# Nanobody designs against ribosomal silencing factor RsfS

The target, RsfS from Bacteroidales: MSTLLKTIVEAIEDKKGNNIISLDLSRFDGAICKYFVICNAESTVQVSAIADGVEQDVRKKLGEKVWRVNGRENSLWIAMDYGDIVVHIFQTQMRDYYRLEELWGDAPITKY

The starting nanobody, numbered sequentially along the chain: QVQLAETGGGLVQPGGARTLSCAASESISRLFSMGWYRQAPGKPRELVAEIIRDGRIGYGDSLKGRFTISRDNAANTVNLQMNNLAPEDTALYYCNAKKFERYLMEDYWGQGTQVTVSS

Predicted structure:
Amino acid sequence: MSTLLKTIVEAIEDKKGNNIISLDLSRFDGAICKYFVICNAESTVQVSAIADGVEQDVRKKLGEKVWRVNGRENSLWIAMDYGDIVVHIFQTQMRDYYRLEELWGDAPITKY
Amino acid sequence: QVQLAETGGGLVQPGGARTLSCAASESISRLFSMGWYRQAPGKPRELVAEIIRDGRIGYGDSLKGRFTISRDNAANTVNLQMNNLAPEDTALYYCNAKKFERYLMEDYWGQGTQVTVSS
Repeated sequence: MSTLLKTIVEAIEDKKGNNIISLDLSRFDGAICKYFVICNAESTVQVSAIADGVEQDVRKKLGEKVWRVNGRENSLWIAMDYGDIVVHIFQTQMRDYYRLEELWGDAPITKY
Repeated sequence: QVQLAETGGGLVQPGGARTLSCAASESISRLFSMGWYRQAPGKPRELVAEIIRDGRIGYGDSLKGRFTISRDNAANTVNLQMNNLAPEDTALYYCNAKKFERYLMEDYWGQGTQVTVSS
């Protein structure tokens, strides 16, 4: 498991993110990245706080700057692009609605 | 870049019906989702309806079952059937698509089509 993946998961845990999983996408033809990390939180304030925590910890511990962040304006679904890993932080109802992890039903899943 | 073109807007009387259509510049099977949002003057943009590539459908809370979204893969369009229209449905209706682009989910928007409900 990469140091980046570990740092991201720990940052989410520190901010009390729920239902943390990773999807291993590395085996799919045309894969855009190697991993998705997916979690949720009950409020948009907490979703935003998790994103801030990930960005701060990855920058502090690994010196890595996020390449791009989408969805911060309303914080219902924040996506953070670190190249090999995309972090998806959902408000709970949005996660249940989109079921992003089911789109790649064959991907190995790790639960944290 | 996904380009989206809305059609079907216009003036409609209360209680009436209207179908909006959205054509996409690439195959809709390659998109994560397509949907409709609306924005009335002085209000934030809100979800009307969305269809995800696996067929699941979500509707906005305020629509009371009057709107139906459908997908036509052959025509490469997503349609919104609106029934029993009321003045509060007056808004600029936007087509939206979500697609993974190089590690991120990107939103694409049409220019919008106006629906005006008045006598």

All structures here are computed, and every reported effect rests on a model's assessment of the interface, not on a measurement.

## The CDR3 loop

Q: Binder R102, in CDR3, only grazes target I32 and D81. What does R102K do?

A: Predicted affinity is essentially unchanged, so the starting nanobody remains the template, the best design so far and the basis for the next. Lysine keeps the positive charge but makes no stable target contact. The arginine probably had little to lose.

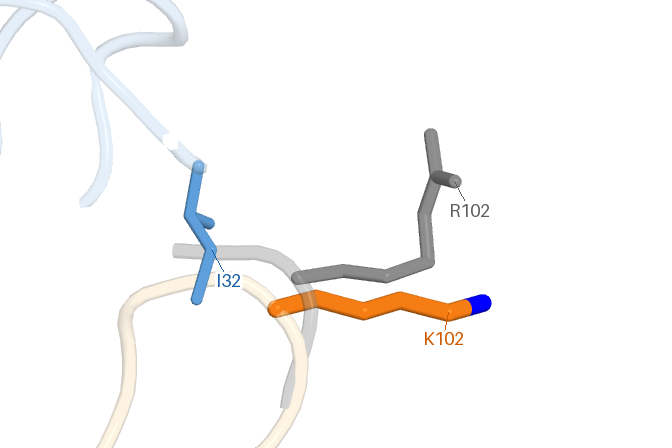
R102K near target I32, with the old side chain in gray, the new one in orange and target residues in blue. Here and below, any dashes link polar atoms that lie close in one sampled model; some don't hold up in repeat predictions, and the text doesn't count them.

Q: Binder L104 rests against target strand residues R68, A79 and D81. How does L104F compare?

A: Predicted affinity rises, and this design becomes the template. Phenylalanine keeps those contacts and adds target N70 and V86, suggesting that a broad ring covers this surface better than leucine. Nearby, binder F100 gains contact with target W77, while binder Y103 stops packing against target I32.

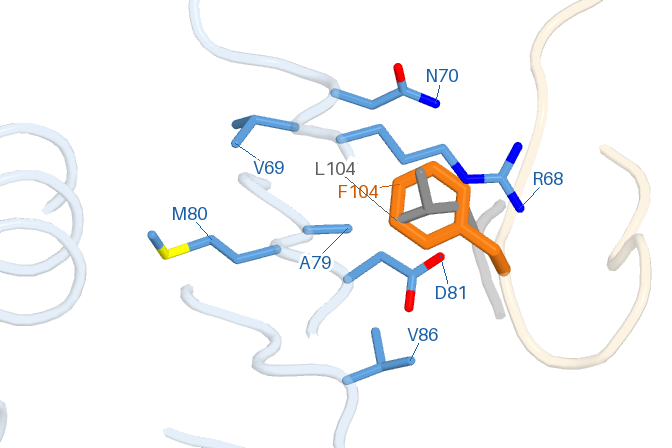
L104F among target R68, N70, A79, D81 and V86.

Q: Binder M105 lies against target W77 and hydrogen-bonds through its backbone to target N70. What follows from M105A?

A: Predicted affinity falls, and the template keeps methionine. Alanine preserves both interactions, so the contacts alone do not explain the loss. A lone methyl group may simply cover less of the tryptophan.

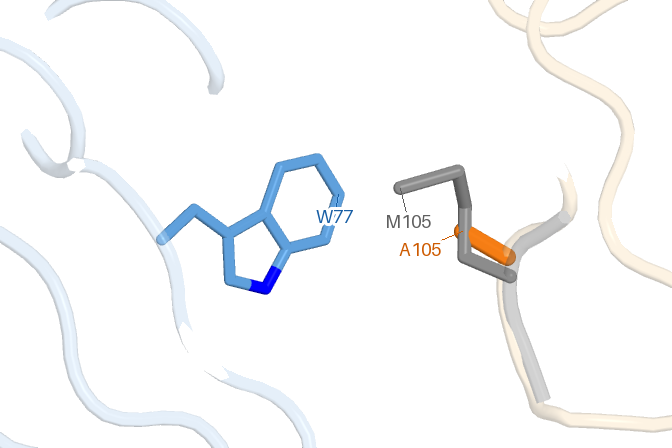
M105A beside target W77.

## CDR2 and the neighboring CDR3 contacts

Q: Binder R53, in CDR2, just brushes target L103. What is the effect of R53L?

A: Predicted affinity holds level, and the substitution is not kept. Leucine finds no lasting contact, so this position seems too peripheral for a hydrophobic side chain to help.

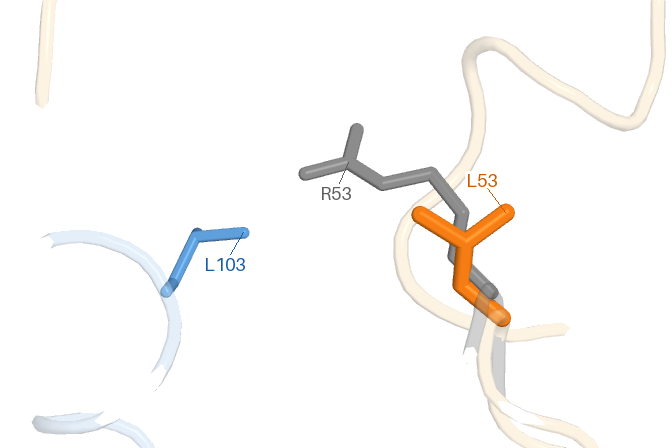
R53L near target L103.

Q: In the template, binder Y103 sits against target L25, A31, C33, F36 and W104. How does Y103D fare?

A: There is no appreciable change in predicted affinity, and tyrosine stays. Aspartate still touches target A31, C33 and F36 and forms hydrogen bonds to the backbone of target I32 and C33. Binder D107 also gains a hydrogen bond to target N70, while binder E50 loses its packing against target Y97. The new polar contacts may offset the lost ring.

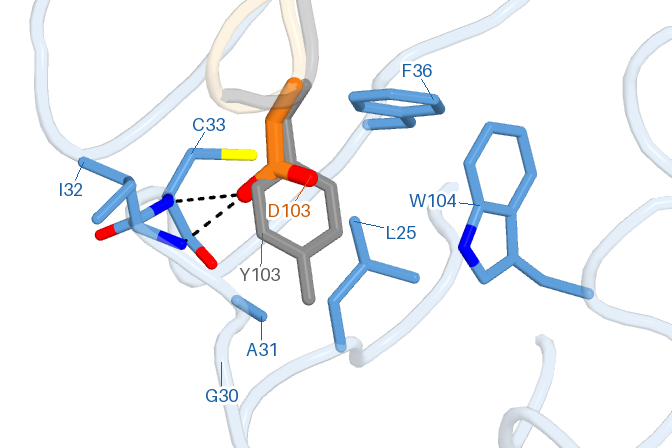
Y103D with target L25, A31, I32, C33, F36 and W104.

Q: Binder I52, in CDR2, nestles against the target's helical tyrosines Y97 and Y98. What happens with I52F?

A: Predicted affinity falls, so isoleucine is retained. Phenylalanine touches both tyrosines, but binder E50 loses its hydrogen bond and packing with target Y98, and binder F32 loses target W77. Binder D54 also comes close to the like-charged target E102. The ring probably disturbs the fit of its neighbors.

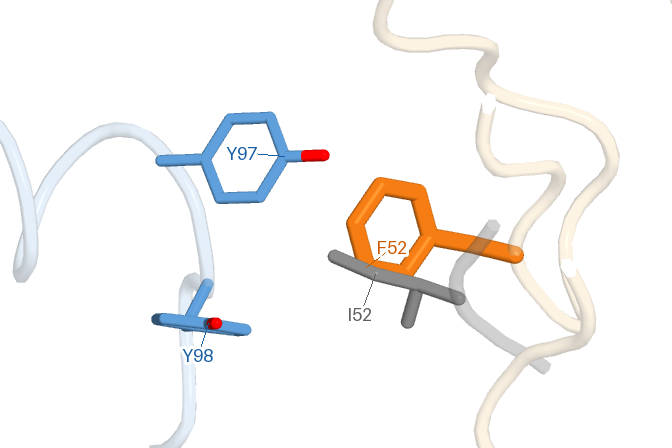
I52F against target Y97 and Y98.

Q: Binder I52 touches target Y97 and Y98, while binder F104 covers target R68, N70, A79, D81 and V86. What do I52L and F104L do together?

A: The pair lowers predicted affinity and is set aside. L52 still meets both tyrosines, but L104 reaches only target R68 and D81, and binder F100 loses target W77. Undoing the earlier L104F gain could account for the decline, although the effect of I52L is not isolated.

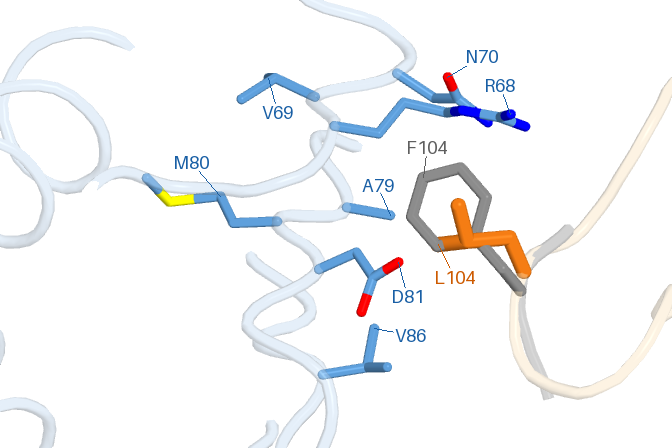
F104L among target R68, N70, A79, D81 and V86.

Q: Binder E50, in CDR2, both hydrogen-bonds to and lies against target Y97 and Y98. What comes of E50I?

A: Predicted affinity stays about the same, leaving the template in place. Isoleucine keeps the packing without the hydrogen bonds, and binder I52 and G58 lose contacts with target Y97. The framework may compensate: binder Y37 now touches target L76 and hydrogen-bonds to target Y98, and binder L47 meets target M94.

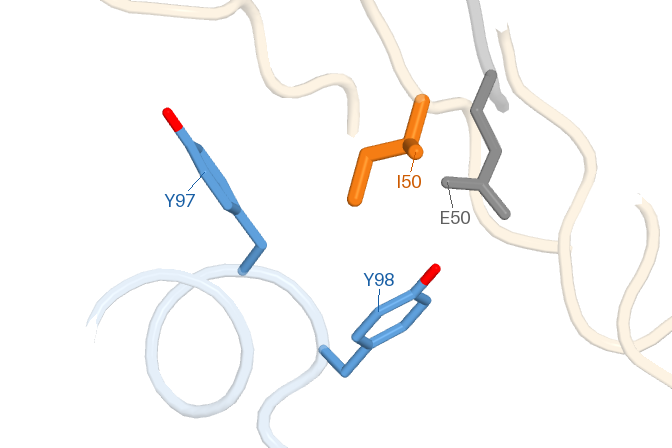
E50I beside target Y97 and Y98.

Q: Binder R56, in CDR2, hydrogen-bonds to the backbone of target Y97 and Y98 and leans on target R99 despite their shared charge. How does R56K compare?

A: Predicted affinity falls, and arginine stays. Lysine loses the hydrogen bonds and the packing but remains near the positive charge of target R99. Arginine's flat guanidinium group, with several hydrogen-bond donors, probably supplies interactions that outweigh the repulsion.

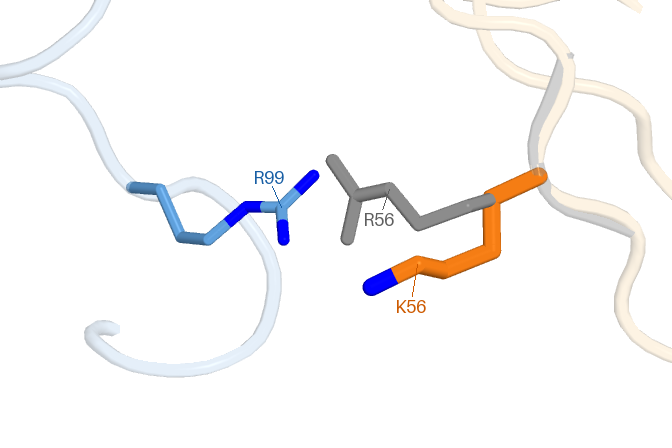
R56K near target R99, with the old binder laid onto the new pose.

## The target's hydrophobic surfaces

Q: Binder F100 contacts target F36, W77, L100 and L103, and binder E106 forms a salt bridge with target R68. What is the result of F100S with E106N?

A: This design shows a fall in predicted affinity and is not carried forward. S100 only skims target L103 and W104, and N106 hardly reaches target R68. Hydrophobic packing and a charge pair disappear together, so either loss, or both, could be responsible.

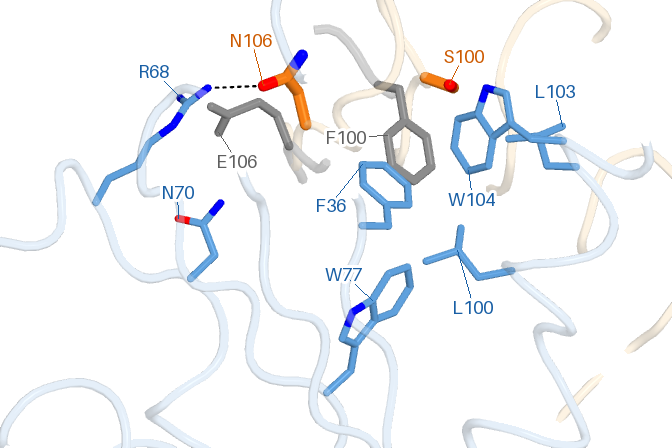
F100S and E106N with target F36, R68, W77, L100, L103 and W104.

Q: Binder Y103 meets target L25, A31, C33, F36 and W104. What does Y103N change?

A: Predicted affinity is much as before, and the template stands. Asparagine keeps only target C33 and F36. Together with the aspartate result, this suggests that the ring's wider contacts are dispensable in this template.

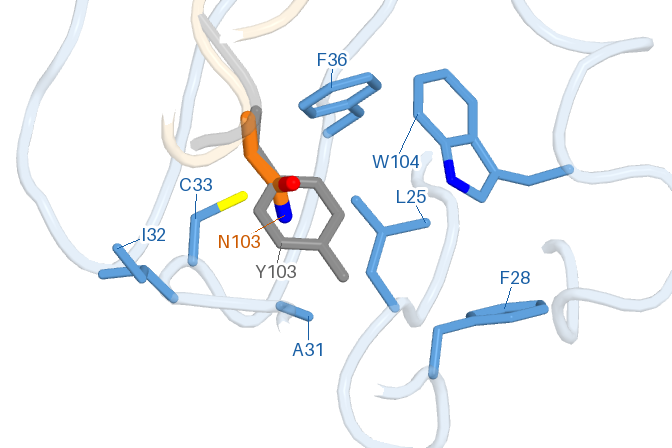
Y103N with target L25, A31, C33, F36 and W104.

Q: Binder I52 lies against target Y97 and Y98, and binder Y103 against the patch around target C33 and F36. How do I52E and Y103F fare together?

A: Predicted affinity falls sharply, and neither substitution is kept. The model cannot place this binder with confidence, so no new contacts can be described. Burying a charge against the tyrosines is plausibly more disruptive than removing a hydroxyl group, but neither change is tested alone.

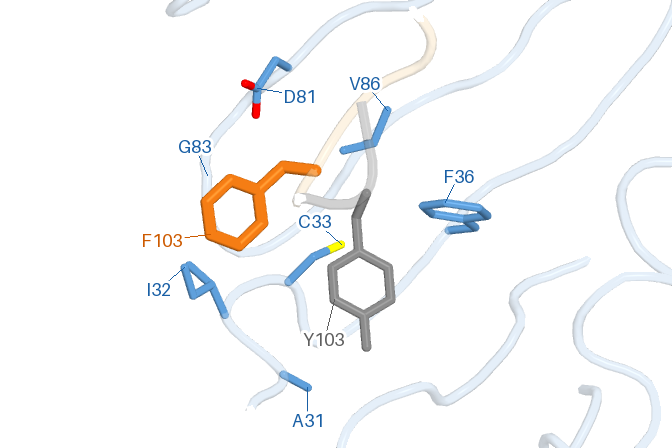
Y103F near target I32, C33, F36 and D81, with the variant laid onto the earlier design's pose.

Q: Binder F32, in CDR1, touches target W77, Y98 and L103. What does F32L bring?

A: Predicted affinity falls, so phenylalanine remains. Leucine keeps target W77 and Y98 but misses target L103. Elsewhere, binder R56 trades a hydrogen bond to the backbone of target Y98 for one to target D96, and binder F100 picks up target H88. The smaller side chain probably fills this hydrophobic space less completely.

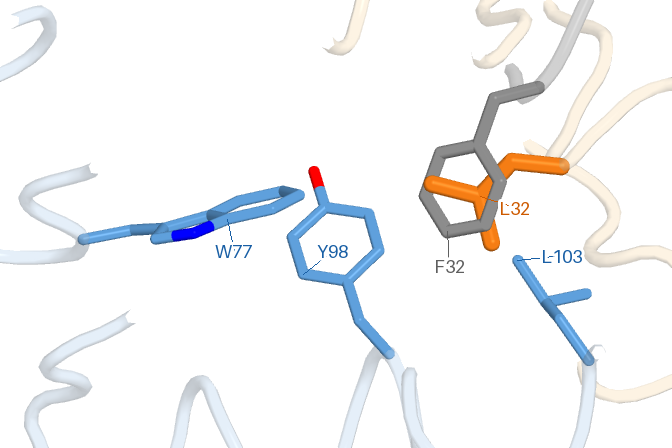
F32L with target W77, Y98 and L103.

Q: Binder F100 rests on target F36, W77, L100 and L103, and binder Y103 on target L25, A31, C33, F36 and W104. What follows from F100V with Y103H?

A: Together they lower predicted affinity, and the template is unchanged. V100 exchanges target F36 for W104, H103 touches only target I32 and C33, and binder F104 adds target V69. Both designs that shrink binder F100 lose ground, which hints that its ring matters, but each carries a second substitution.

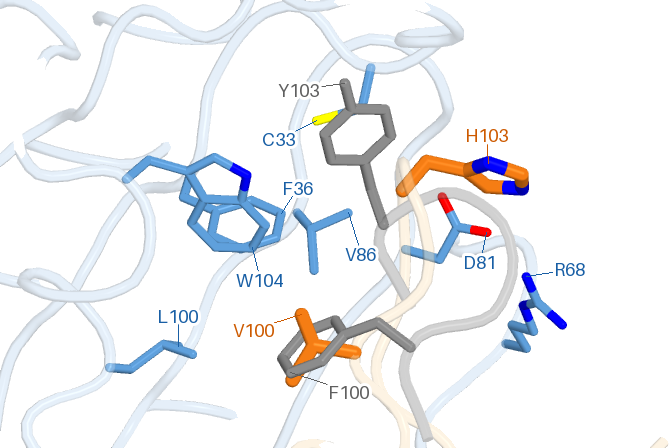
Y103H and F100V with target C33, F36, L100 and W104.

## Around target Y97

Q: Binder I57, in CDR2, makes only glancing contact with target Y97. What is the effect of I57T?

A: Predicted affinity hardly moves, and isoleucine stays. Threonine is just as marginal a contact, so this side chain likely contributes little. Binder R56 loses its hydrogen bond to the backbone of target Y98 without evident cost.

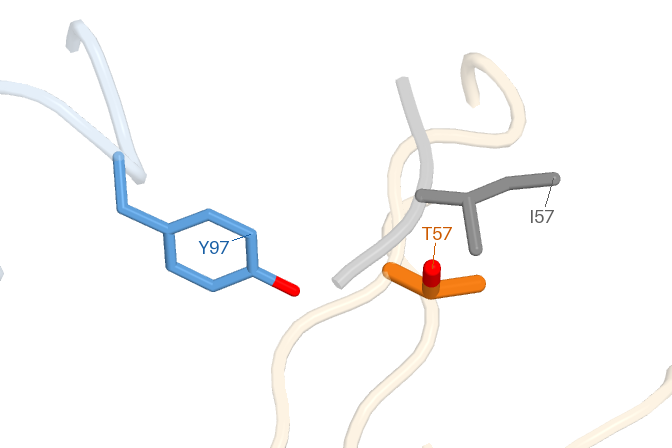
I57T near target Y97.

Q: Binder S29, in CDR1, has no stable target contact, and binder G58, in CDR2, hydrogen-bonds through its backbone to target Y97. What happens with S29L and G58F?

A: Predicted affinity rises sharply, and the design becomes the template with both substitutions. L29 still makes no consistent contact, while F58 packs against target M94 and Y97 in place of the hydrogen bond. Binder F104 adds target V69, binder D107 hydrogen-bonds to target N70, and binder F100 loses target L103. A ring covering helix surface that glycine could not reach is a plausible explanation, though no design separates the two substitutions.

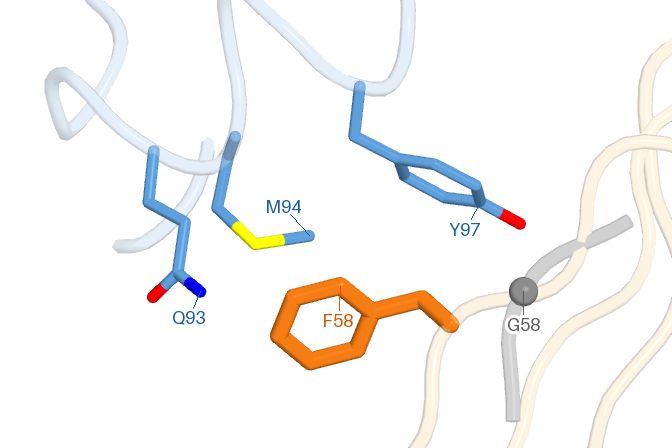
G58F beside target Q93, M94 and Y97.

## CDR3 against the target's strands and loops

Q: Binder F104 now spans target R68, V69, N70, A79, M80, D81 and V86. How does F104E compare?

A: Predicted affinity falls steeply, and phenylalanine is retained. The binder shifts position, leaving glutamate with just a hydrogen bond to target N70. Binder F32 loses target W77, and in the framework, binder R45 loses a salt bridge with target E73 and binder L47 its contact with target L76. Binder F100 and Y103 gain some contacts, apparently too little to compensate. A carboxylate probably suits this partly nonpolar surface poorly, especially near target D81.

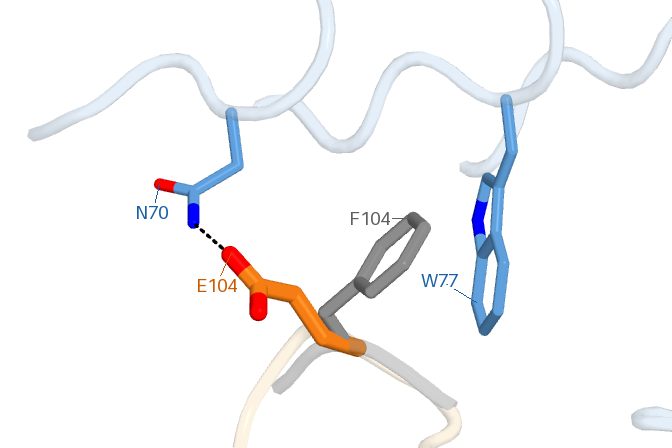
F104E with target N70 and W77, the old binder laid onto the new pose.

Q: In this template, binder Y103 touches target L25, C33, F36 and W104. What does Y103M do?

A: The fall in predicted affinity is large, and tyrosine stays. The pose changes, and methionine lands on target R68, V69, N70, A79 and D81, the surface that binder F104 covers in the template. Binder F32, R45 and L47 lose the same contacts as with F104E, and binder D54 approaches the like-charged target E102. The cost may come from this wider rearrangement.

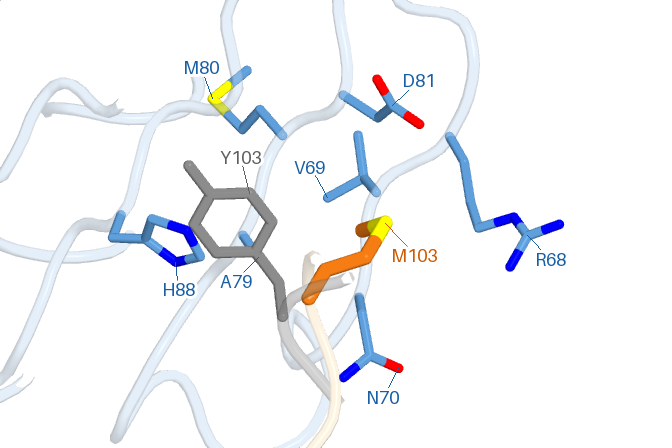
Y103M with target R68, V69, N70, A79 and D81, the old binder laid onto the new pose.

Q: Starting again from binder Y103 against target L25, C33, F36 and W104, what comes of Y103S?

A: Predicted affinity again falls sharply, and the substitution is dropped. The binder moves, serine hydrogen-bonds to target N70, and the same binder F32, R45 and L47 contacts vanish. Tyrosine may help hold CDR3 in place in this template. Aspartate and asparagine were tolerated in the previous one, however, and the contacts do not show whether the side chain or the template makes the difference.

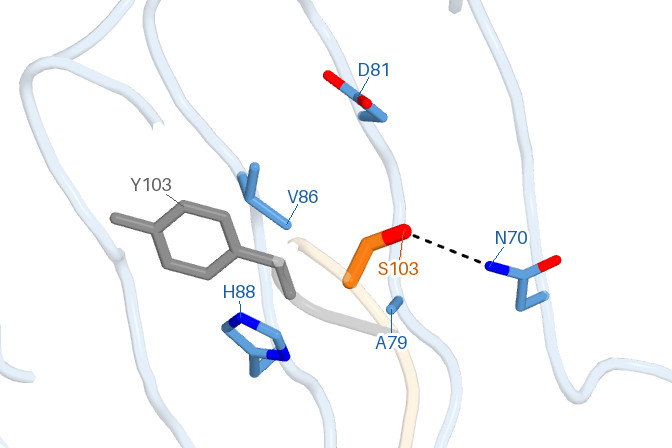
Y103S with target N70, A79 and D81, the old binder laid onto the new pose.

## The whole interface

The best design carries S29L, G58F and L104F, with a confidently modelled interface and predicted affinity far above that of the starting nanobody.

Its sequence: QVQLAETGGGLVQPGGARTLSCAASESILRLFSMGWYRQAPGKPRELVAEIIRDGRIFYGDSLKGRFTISRDNAANTVNLQMNNLAPEDTALYYCNAKKFERYFMEDYWGQGTQVTVSS

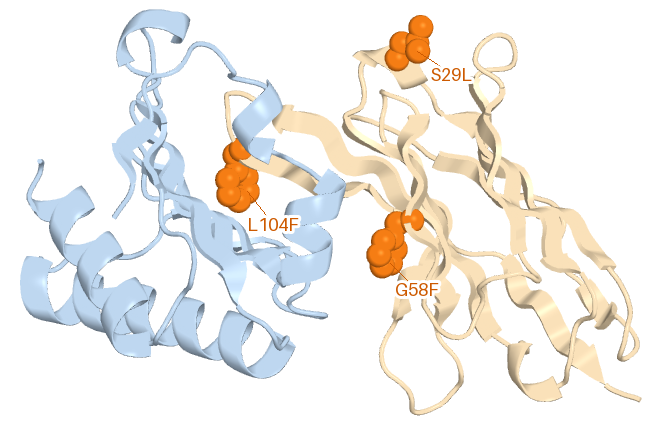
The whole final complex, with the target in pale blue, the binder in pale orange and side chains that differ from the start as orange spheres.

The predictions favor aromatic coverage of two target surfaces. On the strands around target R68, A79, D81 and V86, binder position 104 does better with phenylalanine than with leucine or glutamate. On the helix bearing target M94 and Y97, they favor binder F58, with the caveat that it was only tested alongside L29.

Around target W77, Y97 and Y98, the predictions favor phenylalanine at binder position 32, isoleucine at 52 and methionine at 105. They also favor arginine at binder position 56, which reaches the target backbone. Binder F100 and the salt bridge from binder E106 to target R68 look worth keeping, though neither was changed alone, and tyrosine is the safest choice at binder position 103. The substitutions tried at binder positions 50, 53, 57 and 102 make little difference.

The predictions argue against shrinking binder F32 or M105, enlarging I52 to a ring, replacing R56 with lysine, or putting methionine or serine at binder position 103 in the best design. They also disfavor a negative charge at binder position 104 and, less certainly, at 52.